# Fitting a minibinder to the aspartate carbamoyltransferase regulatory chain

The surface of interest on our target, the aspartate carbamoyltransferase regulatory chain, comprises a largely hydrophobic strand, a neighboring helix, the acidic loop joining them, and the lysine-rich N-terminal tail.

Target sequence: MKKELKVSAIKNGTVIDHIRPGKALEVVRLLNLENYEDSVTVAMSVRSSLHKTKDIVKIENRELSEEEVNEIALIAPESTINIIKDYEVVEKRKIELPDVIKGILTCMNPNCISRKEGSSKFIVEKREPVVLRCYYCERLMEEGEILKRLRI

Starting minibinder, 74 residues: GKVYDIPELLPVVEEHVRKMKRRFNGNVITLFTMHDEVIDGILYALVTLEFHNYKTGEYVEVDLAFRIDPDQNQ

In silico complex, binder last:
């Protein structure tokens, strides 16, 4: 008899669902969950439909800040955030990557004027895969560079 | 919740995930659970990895414990 996969319910906390496959551990790093004292559950490559898989992150007793949500949007766009209280979903929202990204990324071009002025602005060039264009120097940043520049 | 510094945790987990993905020819679902617990007066981060081969039904479980040293927590 095969052991059935179980992703247990949480009483209070946050569930990030519909994460693109392979991105869950990046979410763990981004939120510093490897050092978190309450329970964290990550499910990777879970079937969401006949030919589609997803990752899931469940975090007990934690709410996400808007900055954290915006950062997740860059590495795991189209994810769903579920806020759980007393085993019930009390809020559900889809993370959407906006057309313009301000303030949470550093341009990879060391000569970009945005690095000296301390402000950043990026235009979303593509959403799948995510490609950003710097508003000031027009250099493109892809997922690998995006992840590096989020780690300030 | 408290934040502890366990720098080896994710690299060890990633190595197990990589090995099992290779062993199962990419047909793997992984469940990763972690929490802390005091066992015999010593604080641990407890990690369970469950690997499910969704083509064959094979199941592998790996249980890890990382000792948390309060002195290294600054």
């Amino acid at each position: 008899m095969k052991k059935e996969l179980k992703v247990s319910a949480i009483k209070n906390g946050t569930v990030i669902d519909h994460i693109r496959p392979g991105k869950a551990l990046e979410v763990v790093r981004l939120l510093n969950l490897e050092n978190y004292e309450d329970s964290v559950t990550v499910a990777m490559s879970v079937r969401s439909s006949l030919h589609k898989t997803k990752d899931i992150v469940k975090i007990e007793n934690r709410e996400l800040s808007e900055e954290e949500v915006n950062e997740i949007a860059l590495i795991a766009p189209e994810s769903t955030i579920n806020i759980i209280k007393d085993y019930e979903v009390v809020e559900k929202r889809k993370i959407e990557l906006p057309d313009v990204i301000k303030g949470i990324l550093t341009c990879m071009n060391p000569n970009c004027i945005s690095r000296k002025e301390g402000s950043s602005k990026f235009i979303v060039e593509k959403r799948e895969p995510v490609v950003l264009r710097c508003y000031y120097c027009e250099r493109l940043m892809e997922e690998g560079e995006i992840l590096k520049r989020l780690r300030i | 919740g408290k934040v502890y510094d366990i720098p080896e945790l994710l690299p060890v987990v990633e190595e197990h995930v990589r090995k099992m993905k290779r062993r199962f020819n990419g047909n793997v679902i992984t469940l990763f659970t972690m929490h802390d617990e005091v066992i015999d007066g010593i604080l641990y981060a407890l990690v369970t990895l469950e690997f499910h081969n969704y083509k064959t039904g094979e199941y592998v479980e790996v249980d890890l414990a990382f000792r948390i040293d309060p002195d290294q927590n600054q």

All structures and binding outcomes here come from computation, and none has been measured. Each step makes one mutation in the current lead, the best design so far. At first that is the starting design, which has no reliably predicted position on the target.

## 1. Tyrosine in place of Met34

When tyrosine is modeled in place of Met34, in the binder's first strand, the complex is destabilized. Tyrosine is bulkier and less flexible than methionine, but neither design docks reliably, so no particular contact can be blamed.

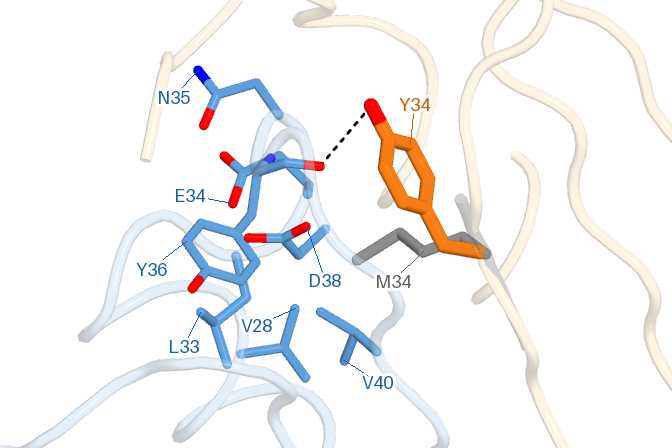
Tyrosine in place of Met34 near target Leu33, Glu34 and Val40, with the old side chain gray, the new one orange and target residues blue. The close-ups each come from a single predicted structure, whose polar contacts are dashed; only those that persist from model to model count as bonds in the text.

## 2. Lysine in place of Gly57

Lysine in place of Gly57, in the binder's third strand, likely leaves complex formation about the same. The variant does take up a defined position, with the new lysine against target Lys2. Repulsion between the two positive charges may offset that packing, and the mutation is not kept.

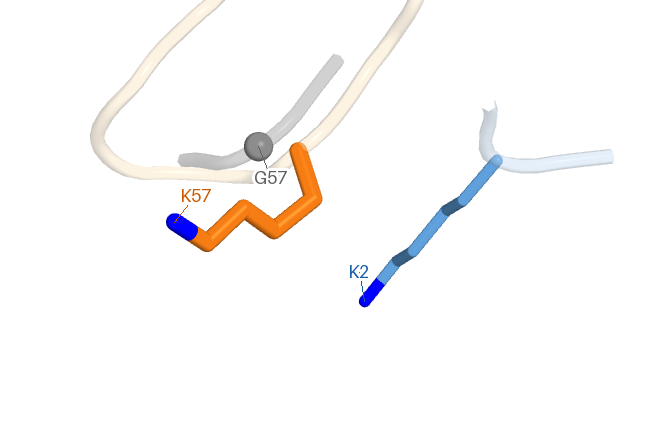
Lysine in place of Gly57, beside target Lys2.

## 3. Tyrosine in place of Glu61

Tyrosine in place of Glu61 is evaluated for its effect on binding, and the computed call is unfavorable. The binder's third strand trades a negative charge for an aromatic ring, but there are no trustworthy contacts to explain the decline.

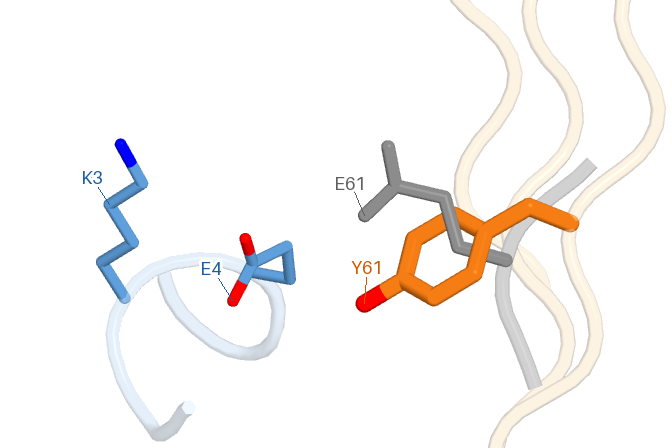
Tyrosine in place of Glu61, with target Lys3 and Glu4.

## 4. Tryptophan in place of Thr30

The short version for tryptophan in place of Thr30: likely worse binding. Docking is uncertain before and after. Threonine's small, branched side chain generally suits strands, so the binder's first strand may accommodate a large indole less well.

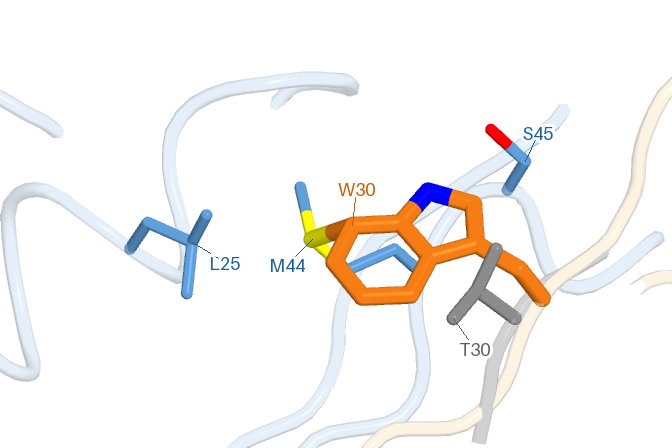
Tryptophan in place of Thr30, with target Leu25, Met44 and Ser45.

## 5. Asparagine in place of Leu10

Putting asparagine in place of Leu10, in the binder's first helix, should make binding weaker. Neither model offers dependable contacts. Asparagine is more polar than leucine and a poorer helix former, and either property could matter.

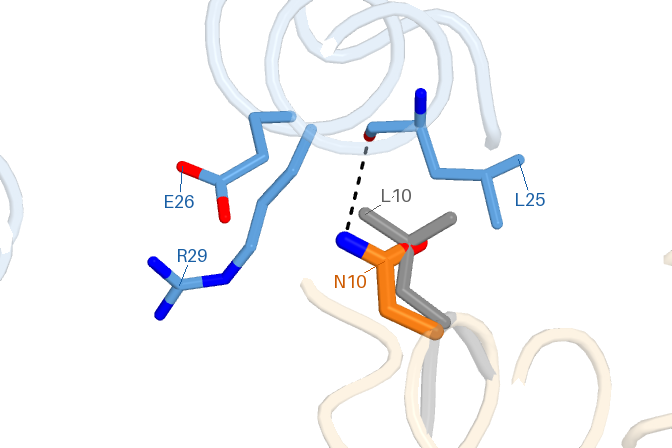
Asparagine in place of Leu10 near target Leu25, Glu26 and Arg29, with the old binder laid onto the new pose.

## 6. Histidine in place of Ile6

When histidine is modeled in place of Ile6, the complex is essentially unaffected. A polar ring replaces a hydrocarbon side chain in the binder's first helix, yet the placement on the target stays unresolved. Isoleucine remains.

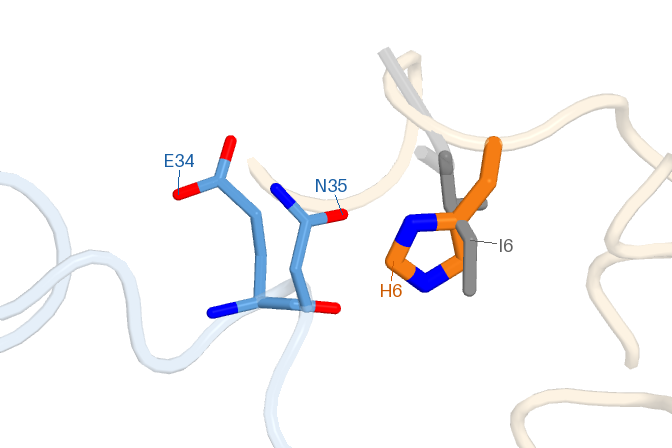
Histidine in place of Ile6, with target Glu34 and Asn35.

## 7. Phenylalanine in place of Thr30

Phenylalanine in place of Thr30 likely disfavors complex formation. Again there are no firm contacts to read, but two aromatic replacements now fare worse than threonine, suggesting that this binder position tolerates bulk poorly.

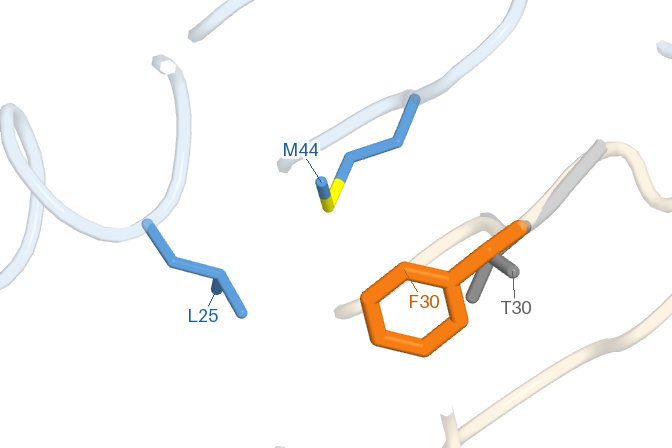
Phenylalanine in place of Thr30, with target Leu25 and Met44.

## 8. Tyrosine in place of Phe32

For tyrosine in place of Phe32, in the binder's first strand, the predicted effect on binding is unfavorable. The only addition is a hydroxyl, which can be costly to bury without a hydrogen-bond partner. With neither design securely placed, that explanation is tentative.

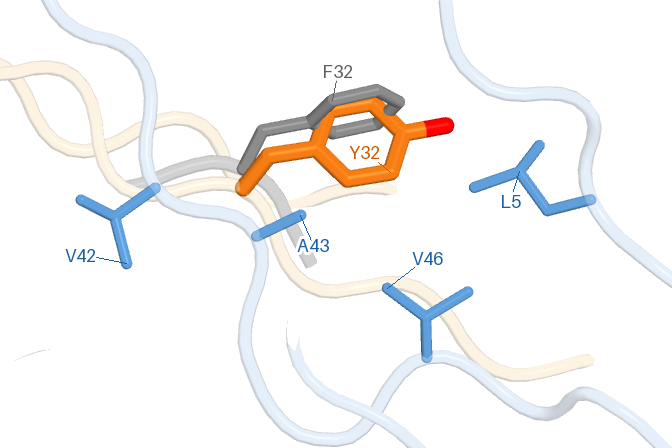
Tyrosine in place of Phe32 near target Leu5, Val42, Ala43 and Val46, with the old binder laid onto the new pose.

## 9. Tyrosine in place of Val28

In short, tyrosine in place of Val28 likely means worse binding. A large ring replaces a compact side chain in the binder's first strand, and the docking is too uncertain to show why that hurts.

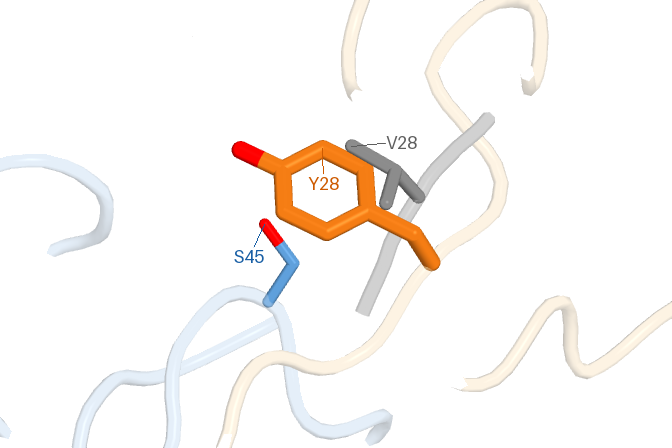
Tyrosine in place of Val28, with target Ser45.

## 10. Leucine in place of Met34

Putting leucine in place of Met34 should make little difference to binding. The binder still finds no settled position. Leucine resembles methionine in size and hydrophobicity, which may be why it is tolerated where tyrosine is not. Methionine stays.

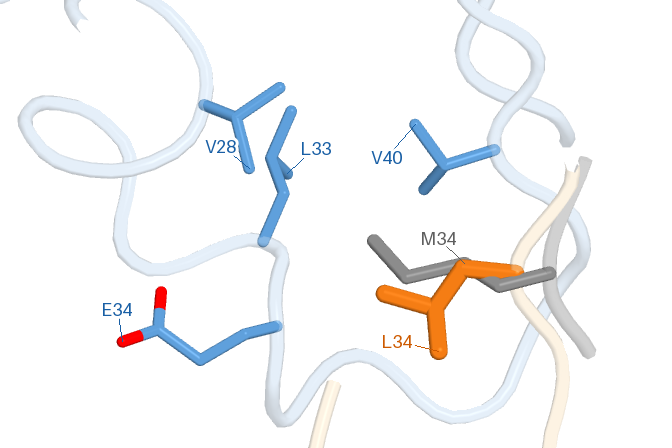
Leucine in place of Met34, with target Val28, Leu33, Glu34 and Val40.

## 11. Isoleucine in place of Val28

When isoleucine is modeled in place of the binder's Val28, the complex is about as stable as before. Both residues are branched and suit strands, and neither yields a well-defined interface. The starting design is still the current lead.

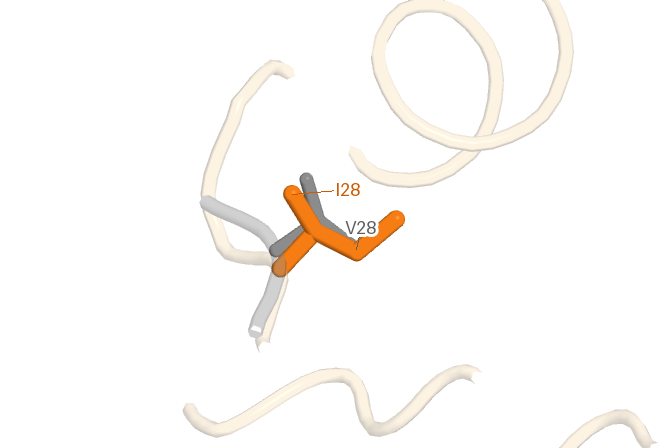
Isoleucine in place of Val28, with no target residue close enough to draw.

## 12. Leucine in place of His52

Leucine in place of His52, in the binder's second strand, likely favors complex formation. The histidine version has no clear docking position, whereas leucine rests against target Lys2, Lys3, Glu4 and Leu5.

Although this tail is highly charged, its leucine and the carbon stems of its charged side chains offer nonpolar surface, which plausibly suits leucine better than histidine. The variant becomes the current lead.

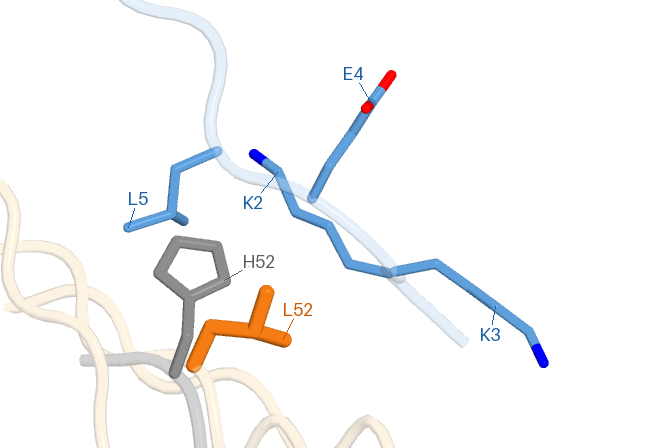
Leucine in place of His52, with target Lys2, Lys3, Glu4 and Leu5.

## 13. Glutamine in place of Leu10

Glutamine in place of Leu10 is evaluated next, and the computed call on binding is strongly unfavorable. In the current lead, this leucine nestles against target Val28, Arg29 and Glu34. With glutamine, the binder can no longer be placed reliably.

Glutamine forms helices well, so lost hydrophobic packing is the simpler inference for both this mutation and the earlier asparagine. Leucine stays.

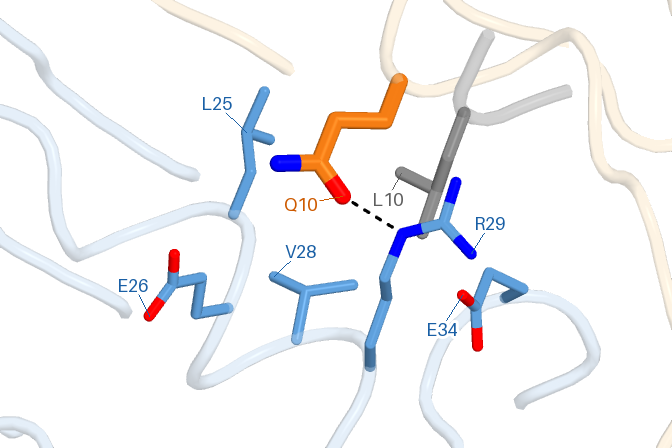
Glutamine in place of Leu10, with target Leu25, Val28, Arg29 and Glu34.

## 14. Threonine in place of Ile29

The short version for threonine in place of Ile29: likely better binding. Isoleucine, in the binder's first strand, touches target Leu5. Threonine keeps that contact, adds target Ser45 and Val46, and hydrogen-bonds to the Ser45 backbone.

The gain may come from retaining a branched, strand-friendly shape while offering a hydroxyl to the target's main chain. Thr29 joins Leu52 in the current lead.

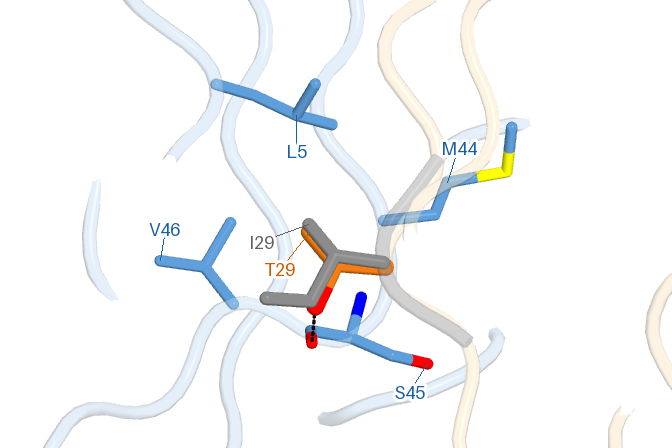
Threonine in place of Ile29, with target Leu5, Met44, Ser45 and Val46.

## 15. Lysine in place of Ala45

Putting lysine in place of Ala45, in the binder's second strand, should make binding tighter. Alanine makes no consistent contact, while lysine reaches target Glu34 and hydrogen-bonds to the backbone of target Tyr36. Its length and positive charge plausibly suit this acidic loop.

Other contacts shift too. Binder Ile6 gains target Glu34, and binder Leu52 regains a lapsed contact with target Lys2. Binder Glu14 and Leu31 leave target Leu25 and Thr41, respectively, and binder Asp36 loses its backbone hydrogen bond with target Glu37. The benefit may therefore reflect a broader adjustment. Lys45 is carried into the current lead.

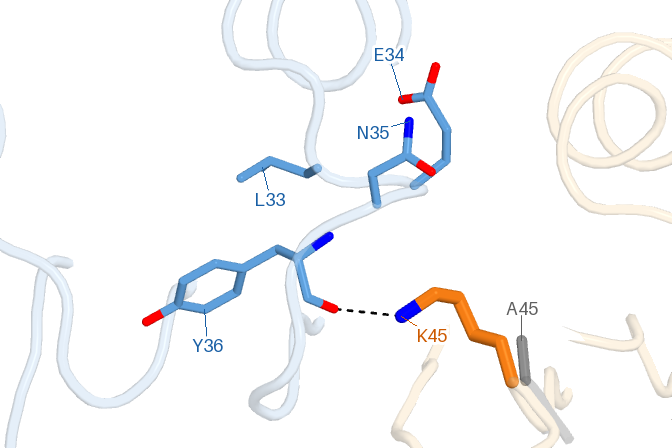
Lysine in place of Ala45, with target Leu33, Glu34, Asn35 and Tyr36.

## 16. Asparagine in place of Asp36

When asparagine is modeled in place of Asp36, in the binder's first strand, the complex is largely unaffected. Both residues lie against target Glu37. Removing a negative charge beside a glutamate might seem helpful, and the unchanged contact does not explain why nothing is gained. Aspartate is retained.

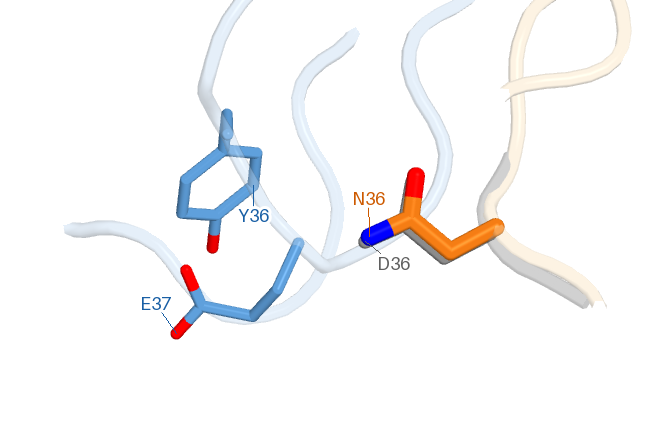
Asparagine in place of Asp36, with target Tyr36 and Glu37.

## 17. Proline in place of Phe32

Proline in place of Phe32 likely disfavors complex formation, and by a wide margin. The binder's phenylalanine presses against target Leu25, Val42 and Met44, and its backbone hydrogen-bonds to that of Val42. With proline, no dependable docking remains.

Proline lacks both the aromatic ring and the backbone NH, and it distorts strands, so it probably disrupts packing and strand pairing together. The mutation is discarded.

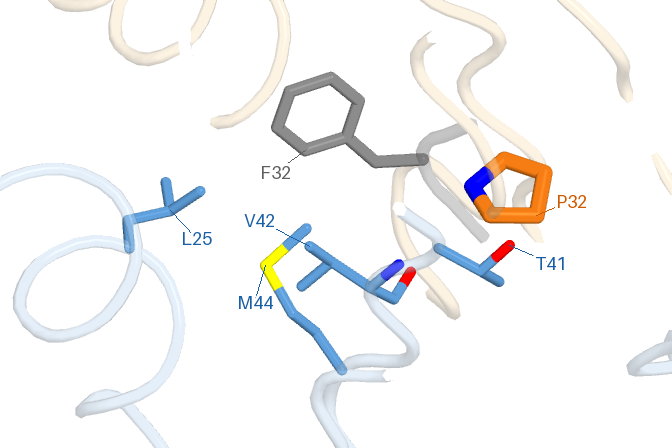
Proline in place of Phe32 near target Leu25, Thr41, Val42 and Met44, with the variant laid onto the earlier design's pose.

## What this target wants from a binder

The best design overall carries Leu52, Thr29 and Lys45. It is predicted to bind far better than the start, with a confidently modeled interface.

Final sequence: GKVYDIPELLPVVEEHVRKMKRRFNGNVTTLFTMHDEVIDGILYKLVTLEFLNYKTGEYVEVDLAFRIDPDQNQ

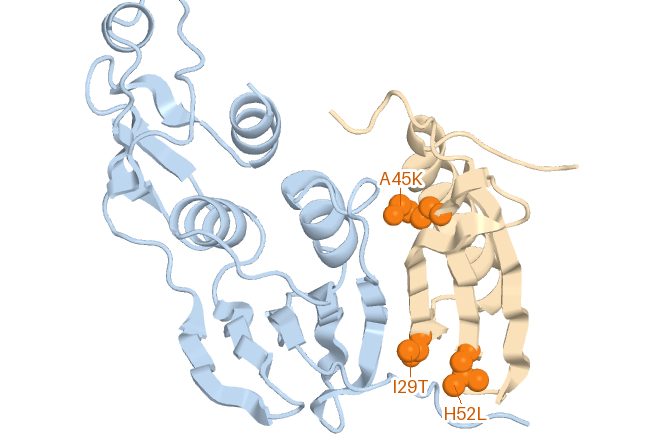
The final complex, with the target pale blue, the binder pale orange and the side chains that differ from the start as orange spheres.

The predictions favor a binder strand paired with the target's strand: binder Thr30, Phe32 and Met34 make backbone hydrogen bonds to target Met44, Val42 and Val40, respectively. Among the side chains tried, they prefer compact threonine at binder position 30, phenylalanine at 32, and methionine or leucine at 34, although most of those comparisons involve uncertain docking.

Around that strand, they favor leucine at binder position 10 against the target's helix and at 52 against its tail. Polar groups appear useful where they reach the target's backbone, as binder Thr29 and Lys45 do. The final model also has salt bridges from binder Glu14 to target Arg29 and from binder Glu50 to target Lys2, though no step tests them.

The predictions argue most strongly against proline at binder position 32 and glutamine at 10. They also disfavor asparagine at 10, large aromatic rings at 30, and tyrosine at 28, 32, 34 or 61.